Biochemist: The target is the autoproteolytic subunit of translesion error-prone DNA polymerase V from Comamonadaceae: MYSNRLLSGLPVPVTASPTALPLAECPVRAGFPSPAEDFGSERLDLSGILIEHPHATYLLRVAGPSMREYGIDDGDLIVVDRSITARHAHIVVATVDGEFTVKFLFSAGGMVRLKAGNPTYPDIVPKENQTLEIWGVVTSCIKRFAR

The starting nanobody, numbered sequentially, is: QVQLVETGGGLVQPGGSLRLSCTASGFNIGFSEMNWVRQAPGKGLEWLSGISELSDNAYYADSVKGRFTISRDNAKNTLYLQMNSLQPDDTAVYFCAKKTFVYDAKLGEQLDKTYWGQGTQVTVSS

The two are predicted to dock like this:
């Protein structure tokens, strides 16, 4: 089994402070210029979008490319909610050999495995009598472009 | 494989102190909710104290608050219970416990899971 130490540093608890930001009422279209004239008056609370259960929610920094196909790249931050029950098709933080890894939980057709989002990484298949320890469910990925 | 081994129990006189240790292997103690639980002779399990994952937030049952202190040393992967002002009704087998979630492949669902150590005997008598 390949160890994917994809998280750099320890998980960090979140603080749920209201942060109201304006929401543009019109979608911005990729590939073509979009009109900028209608920003509307609606404001959204950013922490309310990202943090549903503040006492169970953590930020983790991603290391490495094993989840690239899910849009999760090296250096991204993931928002992880430890109160959500893991189900098929969730992206989860699991503990394998005492270490955190980020995987897609496949649980269908009587088959369970933790799948990477990168074809160069193997799936993690539980051995007979092995359970998969789940630490939390990834709800969001935060990409920062300008720094 | 998760293993928990308690040590530090023994015979102590009333009013005395004792420190229990729980050495963990197969996981990182700092990422898990850890608890101390005891079972007195002929009694059920009594939760005593817990410490949260990733922080040092500690919680105590009323019966031990002010007398017992839970702590951990992440470098040694070891949980501690400092017990002061011990009385005869503190006599029990003391267990450390790890609470977590597991995904059970046969059931296809997430379950709560508690791993237990073997326990260590504490006897308080004059």
């Amino acid at each position: 089994m390949y160890s994917n130490r994809l998280l750099s540093g320890l998980p960090v608890p979140v603080t749920a402070s209201p942060t109201a930001l304006p929401l543009a009422e019109c979608p911005v279209r990729a590939g073509f210029p979009s009109p900028a004239e209608d920003f509307g008056s609606e404001r959204l609370d950013l922490s309310g979008i990202l943090i549903e259960h503040p006492h169970a929610t953590y930020l983790l920094r991603v290391a490495g490319p094993s989840m690239r196909e899910y849009g999760i790249d090296d250096g991204d931050l993931i928002v992880v909610d430890r109160s959500i029950t893991a189900r098929h098709a969730h992206i989860v933080v699991a503990t394998v050999d005492g270490e955190f890894t980020v995987k897609f939980l496949f649980s269908a057709g009587g088959m369970v495995r933790l799948k990477a989002g990168n074809p160069t990484y193997p799936d993690i298949v539980p051995k007979e009598n092995q359970t998969l320890e789940i630490w939390g469910v990834v709800t969001s990925c935060i990409k920062r472009f300008a720094r | 494989q998760v293993q928990l081994v308690e040590t530090g129990g023994g015979l102590v006189q009333p009013g005395g102190s004792l420190r229990l240790s729980c050495t963990a292997s197969g996981f990182n103690i700092g990422f898990s909710e850890m608890n101390w639980v005891r079972q007195a002779p002929g009694k059920g399990l009594e939760w005593l104290s817990g410490i949260s994952e990733l922080s040092d937030n500690a919680y105590y049952a009323d019966s031990v608050k002010g007398r017992f202190t839970i702590s951990r040393d992440n470098a040694k992967n070891t949980l501690y219970l400092q017990m002061n002002s011990l009385q005869p009704d503190d006599t029990a087998v003391y267990f450390c416990a790890k609470k977590t979630f597991v995904y059970d492949a046969k059931l296809g669902e997430q379950l709560d899971k508690t791993y237990w150590g073997q326990g260590t005997q504490v006897t308080v008598s004059s």

Structural biologist: All structures and binding outcomes here are computational estimates, not measurements.

Biochemist: How does F31→N in the binder's CDR1 alter recognition of the target?

Structural biologist: Predicted recognition worsens sharply. F31 rests against target L10 and F100 and makes a backbone hydrogen bond to target W135. With asparagine, the binder has no reliable placement, probably because a small polar group cannot replace the ring on this hydrophobic patch.

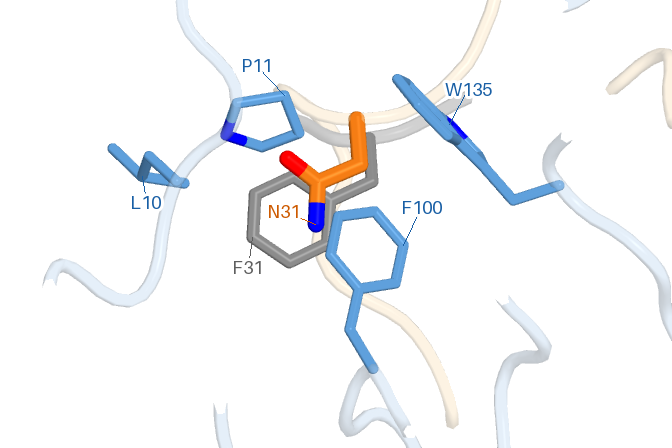
F31→N beside target L10, F100 and W135, with the old side chain gray, the new one orange and target residues blue. The close-ups each come from a single predicted structure, whose polar contacts are dashed; the text follows the consensus of the predictions, so the two can differ.

Biochemist: Do G26→A in CDR1 and F101→L in CDR3 together strengthen, weaken or preserve binding?

Structural biologist: They weaken it, by this estimate. G26 only grazes target G98, while F101 pairs backbone to backbone with target I134 in a strand. The variant's binding position is uncertain, and neither swap can be blamed alone.

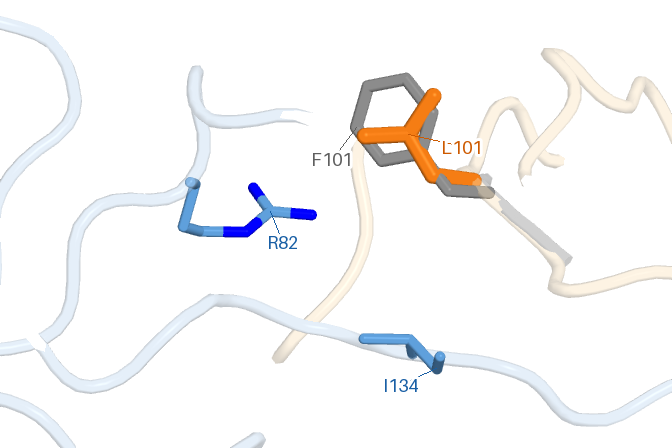
F101→L beside target R82 and I134.

Biochemist: Can you tell me whether Y103→I in CDR3 improves affinity?

Structural biologist: No, predicted affinity drops. Y103 nestles among target L105, S107, V112 and I134, hydrogen bonding to S107 and the target's L132 backbone. Isoleucine lacks both ring and hydroxyl, which may be why no convincing complex emerges.

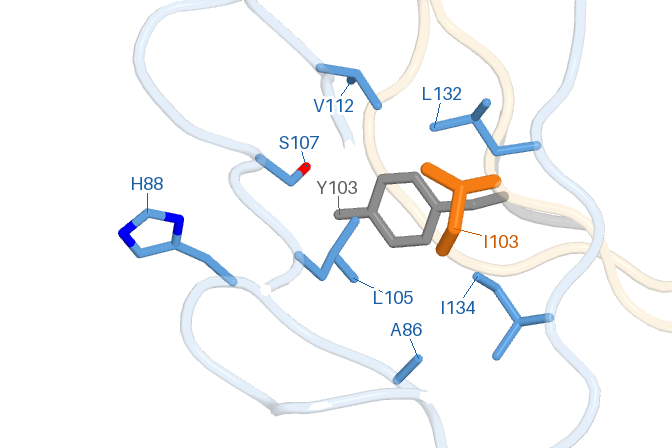
Y103→I beside target L105, S107, V112, L132 and I134.

Biochemist: I need something at least as good as the starting design. Does E53→P in CDR2 clear that bar?

Structural biologist: Yes, it is predicted to surpass it, and becomes the best design so far. E53's salt bridge with target R82 gives way to a backbone hydrogen bond between P53 and target Y58. Binder L54 also shifts from target W135 to P13. Proline's rigidity may favor a better-fitting loop shape.

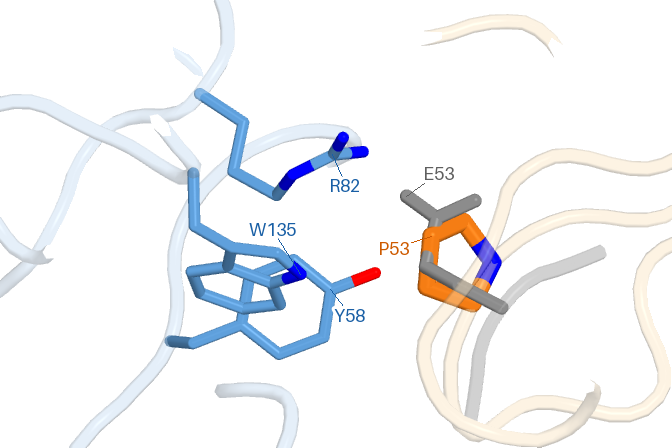
E53→P beside target Y58, R82 and W135.

Biochemist: With P53 in place, does Y103→L improve binding?

Structural biologist: No, modelled binding is worse. Leucine keeps the backbone bond to target L132 and contact with target L105 and I134, but loses S107 and V112. Binder A105 moves from target V112 to P126, and binder G108 gains a backbone bond to target S107. These adjustments apparently cannot replace the ring's reach.

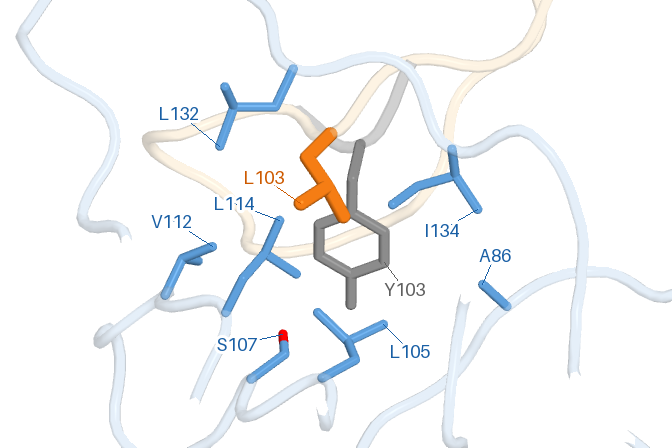
Y103→L beside target L105, S107, V112, L132 and I134.

Biochemist: How do F27→L and N28→Y in CDR1 alter recognition?

Structural biologist: Recognition worsens in the prediction. Both original residues lean on target Y2, with F27 adding a backbone hydrogen bond. Neither replacement holds a consistent contact, and binder L54 loses its packing against target P13 and Y58. The pair may disturb the neighboring loop too.

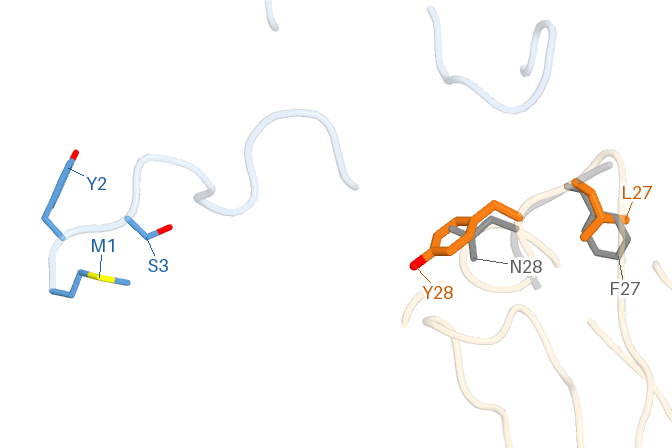
F27→L and N28→Y beside target M1, Y2 and S3.

Biochemist: What is your best estimate for T100→K with Y103→T, both in CDR3?

Structural biologist: Estimated binding weakens greatly, with no dependable placement. T100 normally hydrogen bonds to target E133, which already forms a salt bridge with binder K98. Another lysine might crowd that spot, and threonine at 103 is much smaller than tyrosine, but this trial cannot separate the effects.

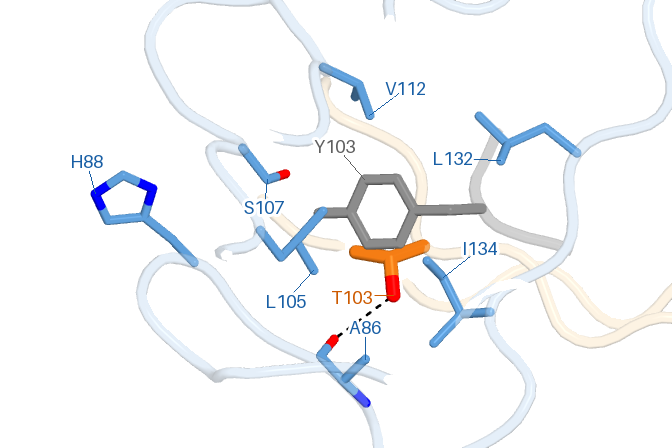
Y103→T beside target L105, S107, V112 and I134.

Biochemist: Would L54→D in CDR2 raise affinity?

Structural biologist: No, predicted affinity is steady, so leucine stays. L54 touches target P11, P13 and Y58. Aspartate touches target L10 and P11, while binder P53 settles against Y58. Tolerating a charge suggests that leucine's hydrophobic packing is dispensable here.

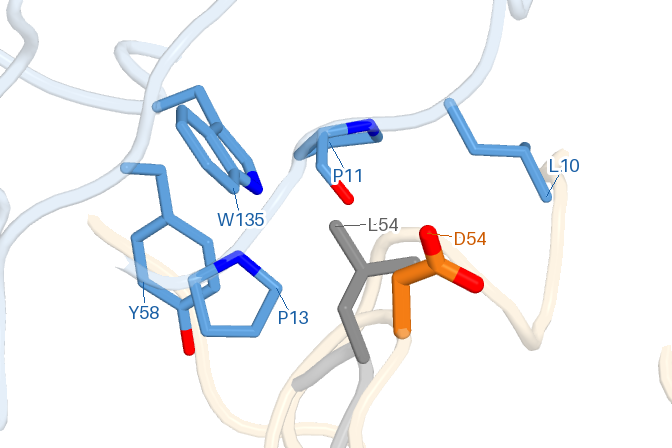
L54→D beside target L10, P11, P13 and Y58.

Biochemist: Does F101→I at least match the best design so far?

Structural biologist: No, it falls far short in the prediction. Both residues make the same backbone bond to target I134, so the contacts don't explain the loss.

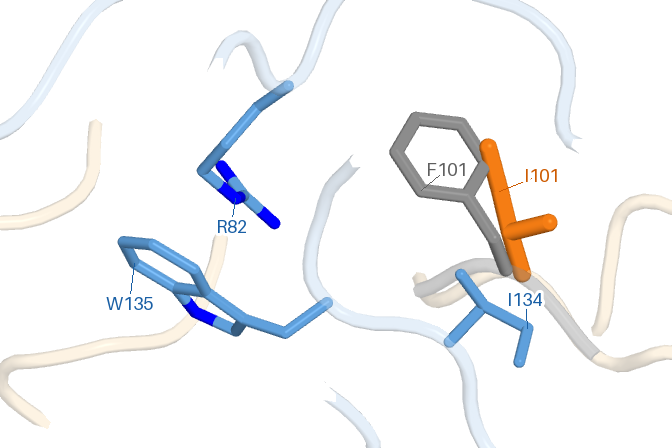
F101→I beside target R82, I134 and W135.

Biochemist: Does combining F31→D with Q110→L in CDR3 improve binding?

Structural biologist: No, computed binding is much worse, and the complex is uncertain. Aspartate puts a charge where F31 meets hydrophobic target L10 and F100. Q110 lies against target T85 and hydrogen bonds to the target's A86 backbone, a bond leucine's side chain cannot make. Either swap could be responsible.

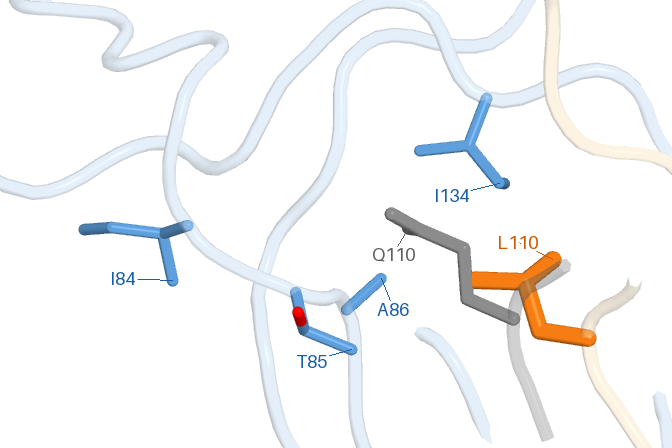
Q110→L, with the variant laid onto the earlier design's pose, beside target T85 and A86.

Biochemist: How does F101→K alter recognition?

Structural biologist: Predicted recognition is essentially unchanged, and phenylalanine stays. Lysine keeps the backbone bond to target I134 and adds a hydrogen bond to the target's R82 backbone. A ring therefore seems optional, and isoleucine's problem might be its branching close to the backbone.

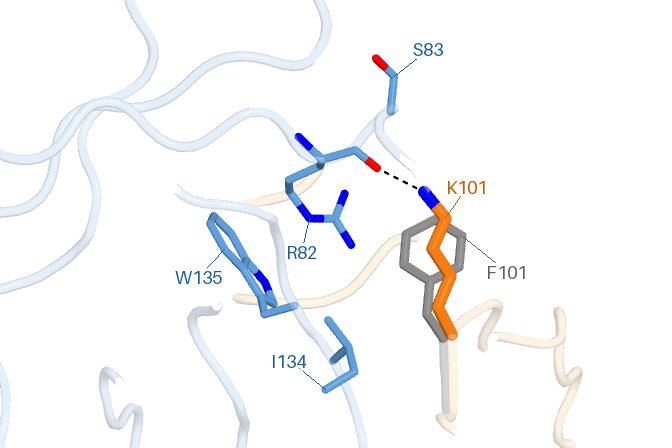
F101→K beside target R82 and I134.

Biochemist: Would you expect L54→Y to strengthen, weaken or preserve binding?

Structural biologist: It preserves it, by this estimate, and isn't carried forward. Tyrosine spreads along target L10, P11, V12 and P13 but gives up leucine's contact with target Y58. Covering more of that loop brings no evident advantage.

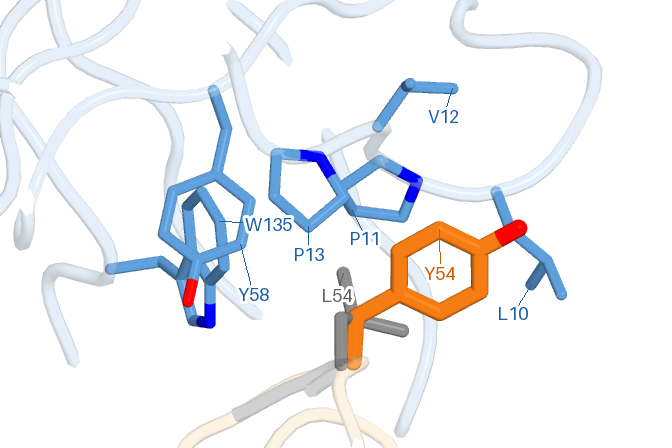
L54→Y beside target L10, P11, V12, P13 and Y58.

Biochemist: Do G26→M and Y103→W together improve affinity?

Structural biologist: Yes, predicted affinity improves, and both join P53 in the best design so far. Tryptophan retains tyrosine's contacts, including the hydrogen bonds, and adds packing against target A86, R87 and L132. M26 loses the backbone bond that glycine makes to target Y2 and finds no stable partner. The larger ring is the likelier cause, though neither swap is tested alone.

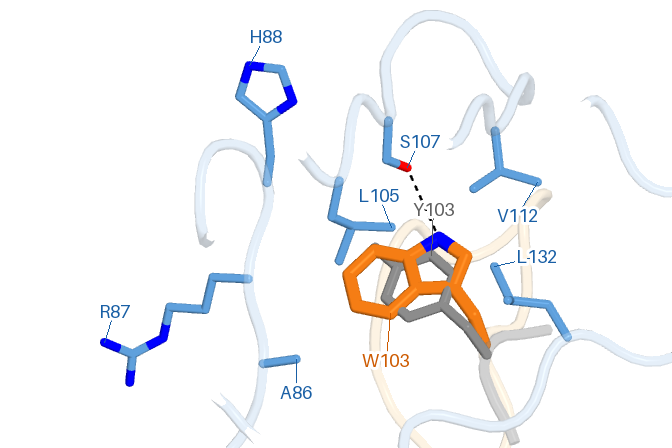
Y103→W beside target A86, R87, L105, S107, V112 and L132.

Biochemist: Does L54→G clear the bar set by that design?

Structural biologist: Yes, it surpasses it in the prediction and is carried forward. Leucine's packing against target P11, P13 and Y58 disappears, and glycine merely brushes target L10 and P11. However, binder P53 trades its backbone bond for packing against target Y58 and W135, and binder F31 also settles onto W135. Removing the side chain may let these residues sit closer.

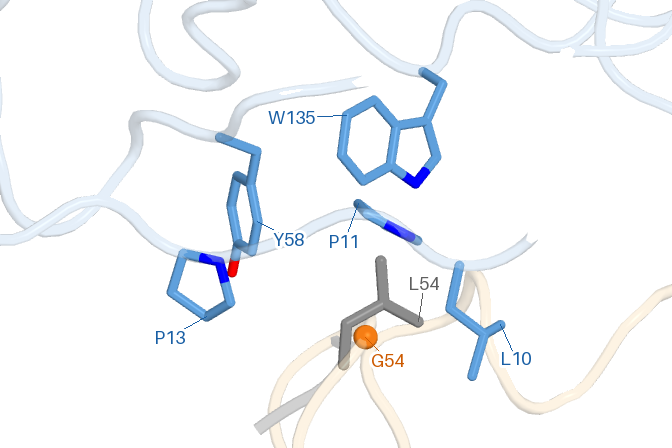
L54→G beside target L10, P11, P13, Y58 and W135.

Biochemist: Does W103→I improve binding?

Structural biologist: No, it makes modelled binding far worse. Isoleucine keeps target L105, I134 and the L132 backbone bond, but loses the rest of tryptophan's packing and the hydrogen bond to target S107. Binder F31 also stops packing against target W135. New contacts, from binder F101 to target R82 and binder A105 to target P126 and Q130, apparently cannot compensate.

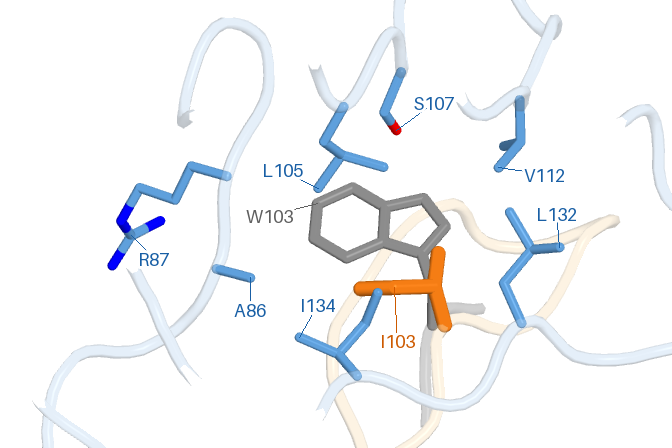
W103→I beside target A86, R87, L105, S107, V112 and I134.

Biochemist: What does P53→Y do to recognition?

Structural biologist: Predicted recognition worsens. Tyrosine touches target Y58 and W135 as proline does, but binder F31, S55 and F101 lose their packing against target W135, P13 and I134, respectively. Extra bulk, or the loss of proline's constraint, may unseat the surrounding interface.

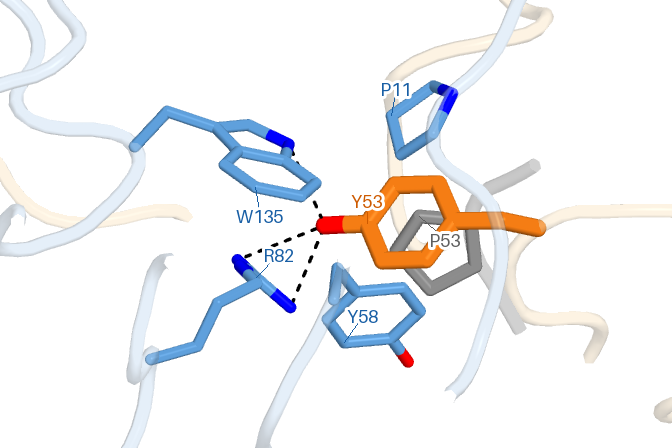
P53→Y beside target Y58 and W135.

Biochemist: What is your estimate for A105→L in CDR3?

Structural biologist: Estimated binding is preserved, so alanine stays. Both residues touch target V112. Binder Q110 gains contact with target I134, while binder W103 loses packing against target R87 and I134 and its hydrogen bond to S107. The gains and losses may cancel.

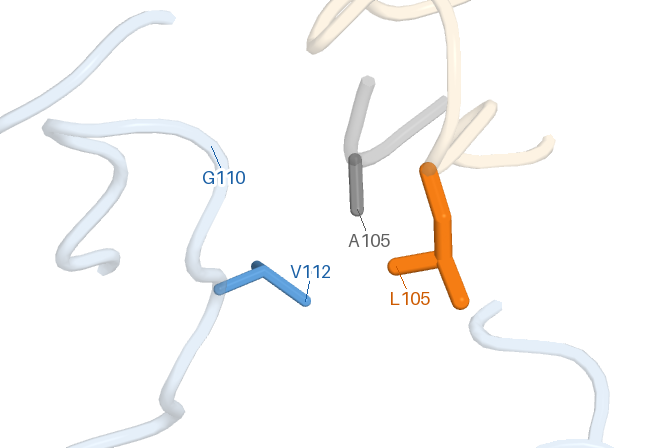
A105→L beside target G110 and V112.

Biochemist: Which design is best overall?

Structural biologist: The one carrying G26→M, E53→P, L54→G and Y103→W. It is predicted to bind far better than the start, with a confidently modelled interface: QVQLVETGGGLVQPGGSLRLSCTASMFNIGFSEMNWVRQAPGKGLEWLSGISPGSDNAYYADSVKGRFTISRDNAKNTLYLQMNSLQPDDTAVYFCAKKTFVWDAKLGEQLDKTYWGQGTQVTVSS

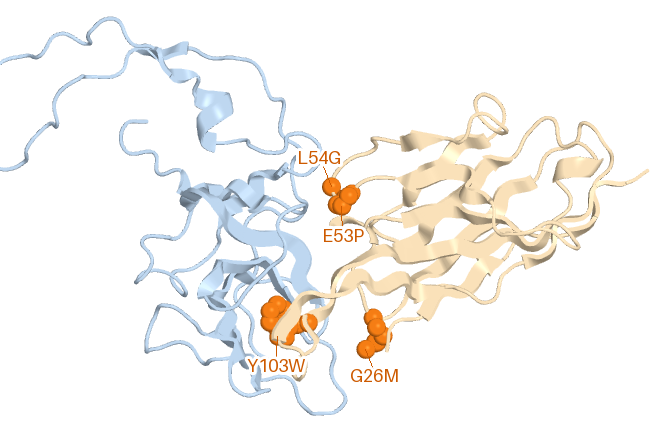
The final complex, with the target pale blue, the binder pale orange and side chains that differ from the start as orange spheres.

Biochemist: What does this target want from a binder?

Structural biologist: The predictions favor two aromatic anchors: phenylalanine at binder position 31, against target L10, F100 and W135, and a large ring at 103, tryptophan in the best design, against target L105, S107 and V112. In CDR2 they favor proline at 53 beside target Y58 and W135, followed by glycine, although 54 also tolerates leucine, aspartate and tyrosine.

The favored design keeps CDR3's backbone paired with target L132 and I134, binder K98 and T100 engaging target E133, and binder Q110 bonded to target A86. Binder position 101 accepts phenylalanine or lysine, and 105 alanine or leucine. The predictions argue against small polar residues at 31, aliphatic residues at 103, isoleucine at 101, tyrosine at 53, and combining F27→L with N28→Y.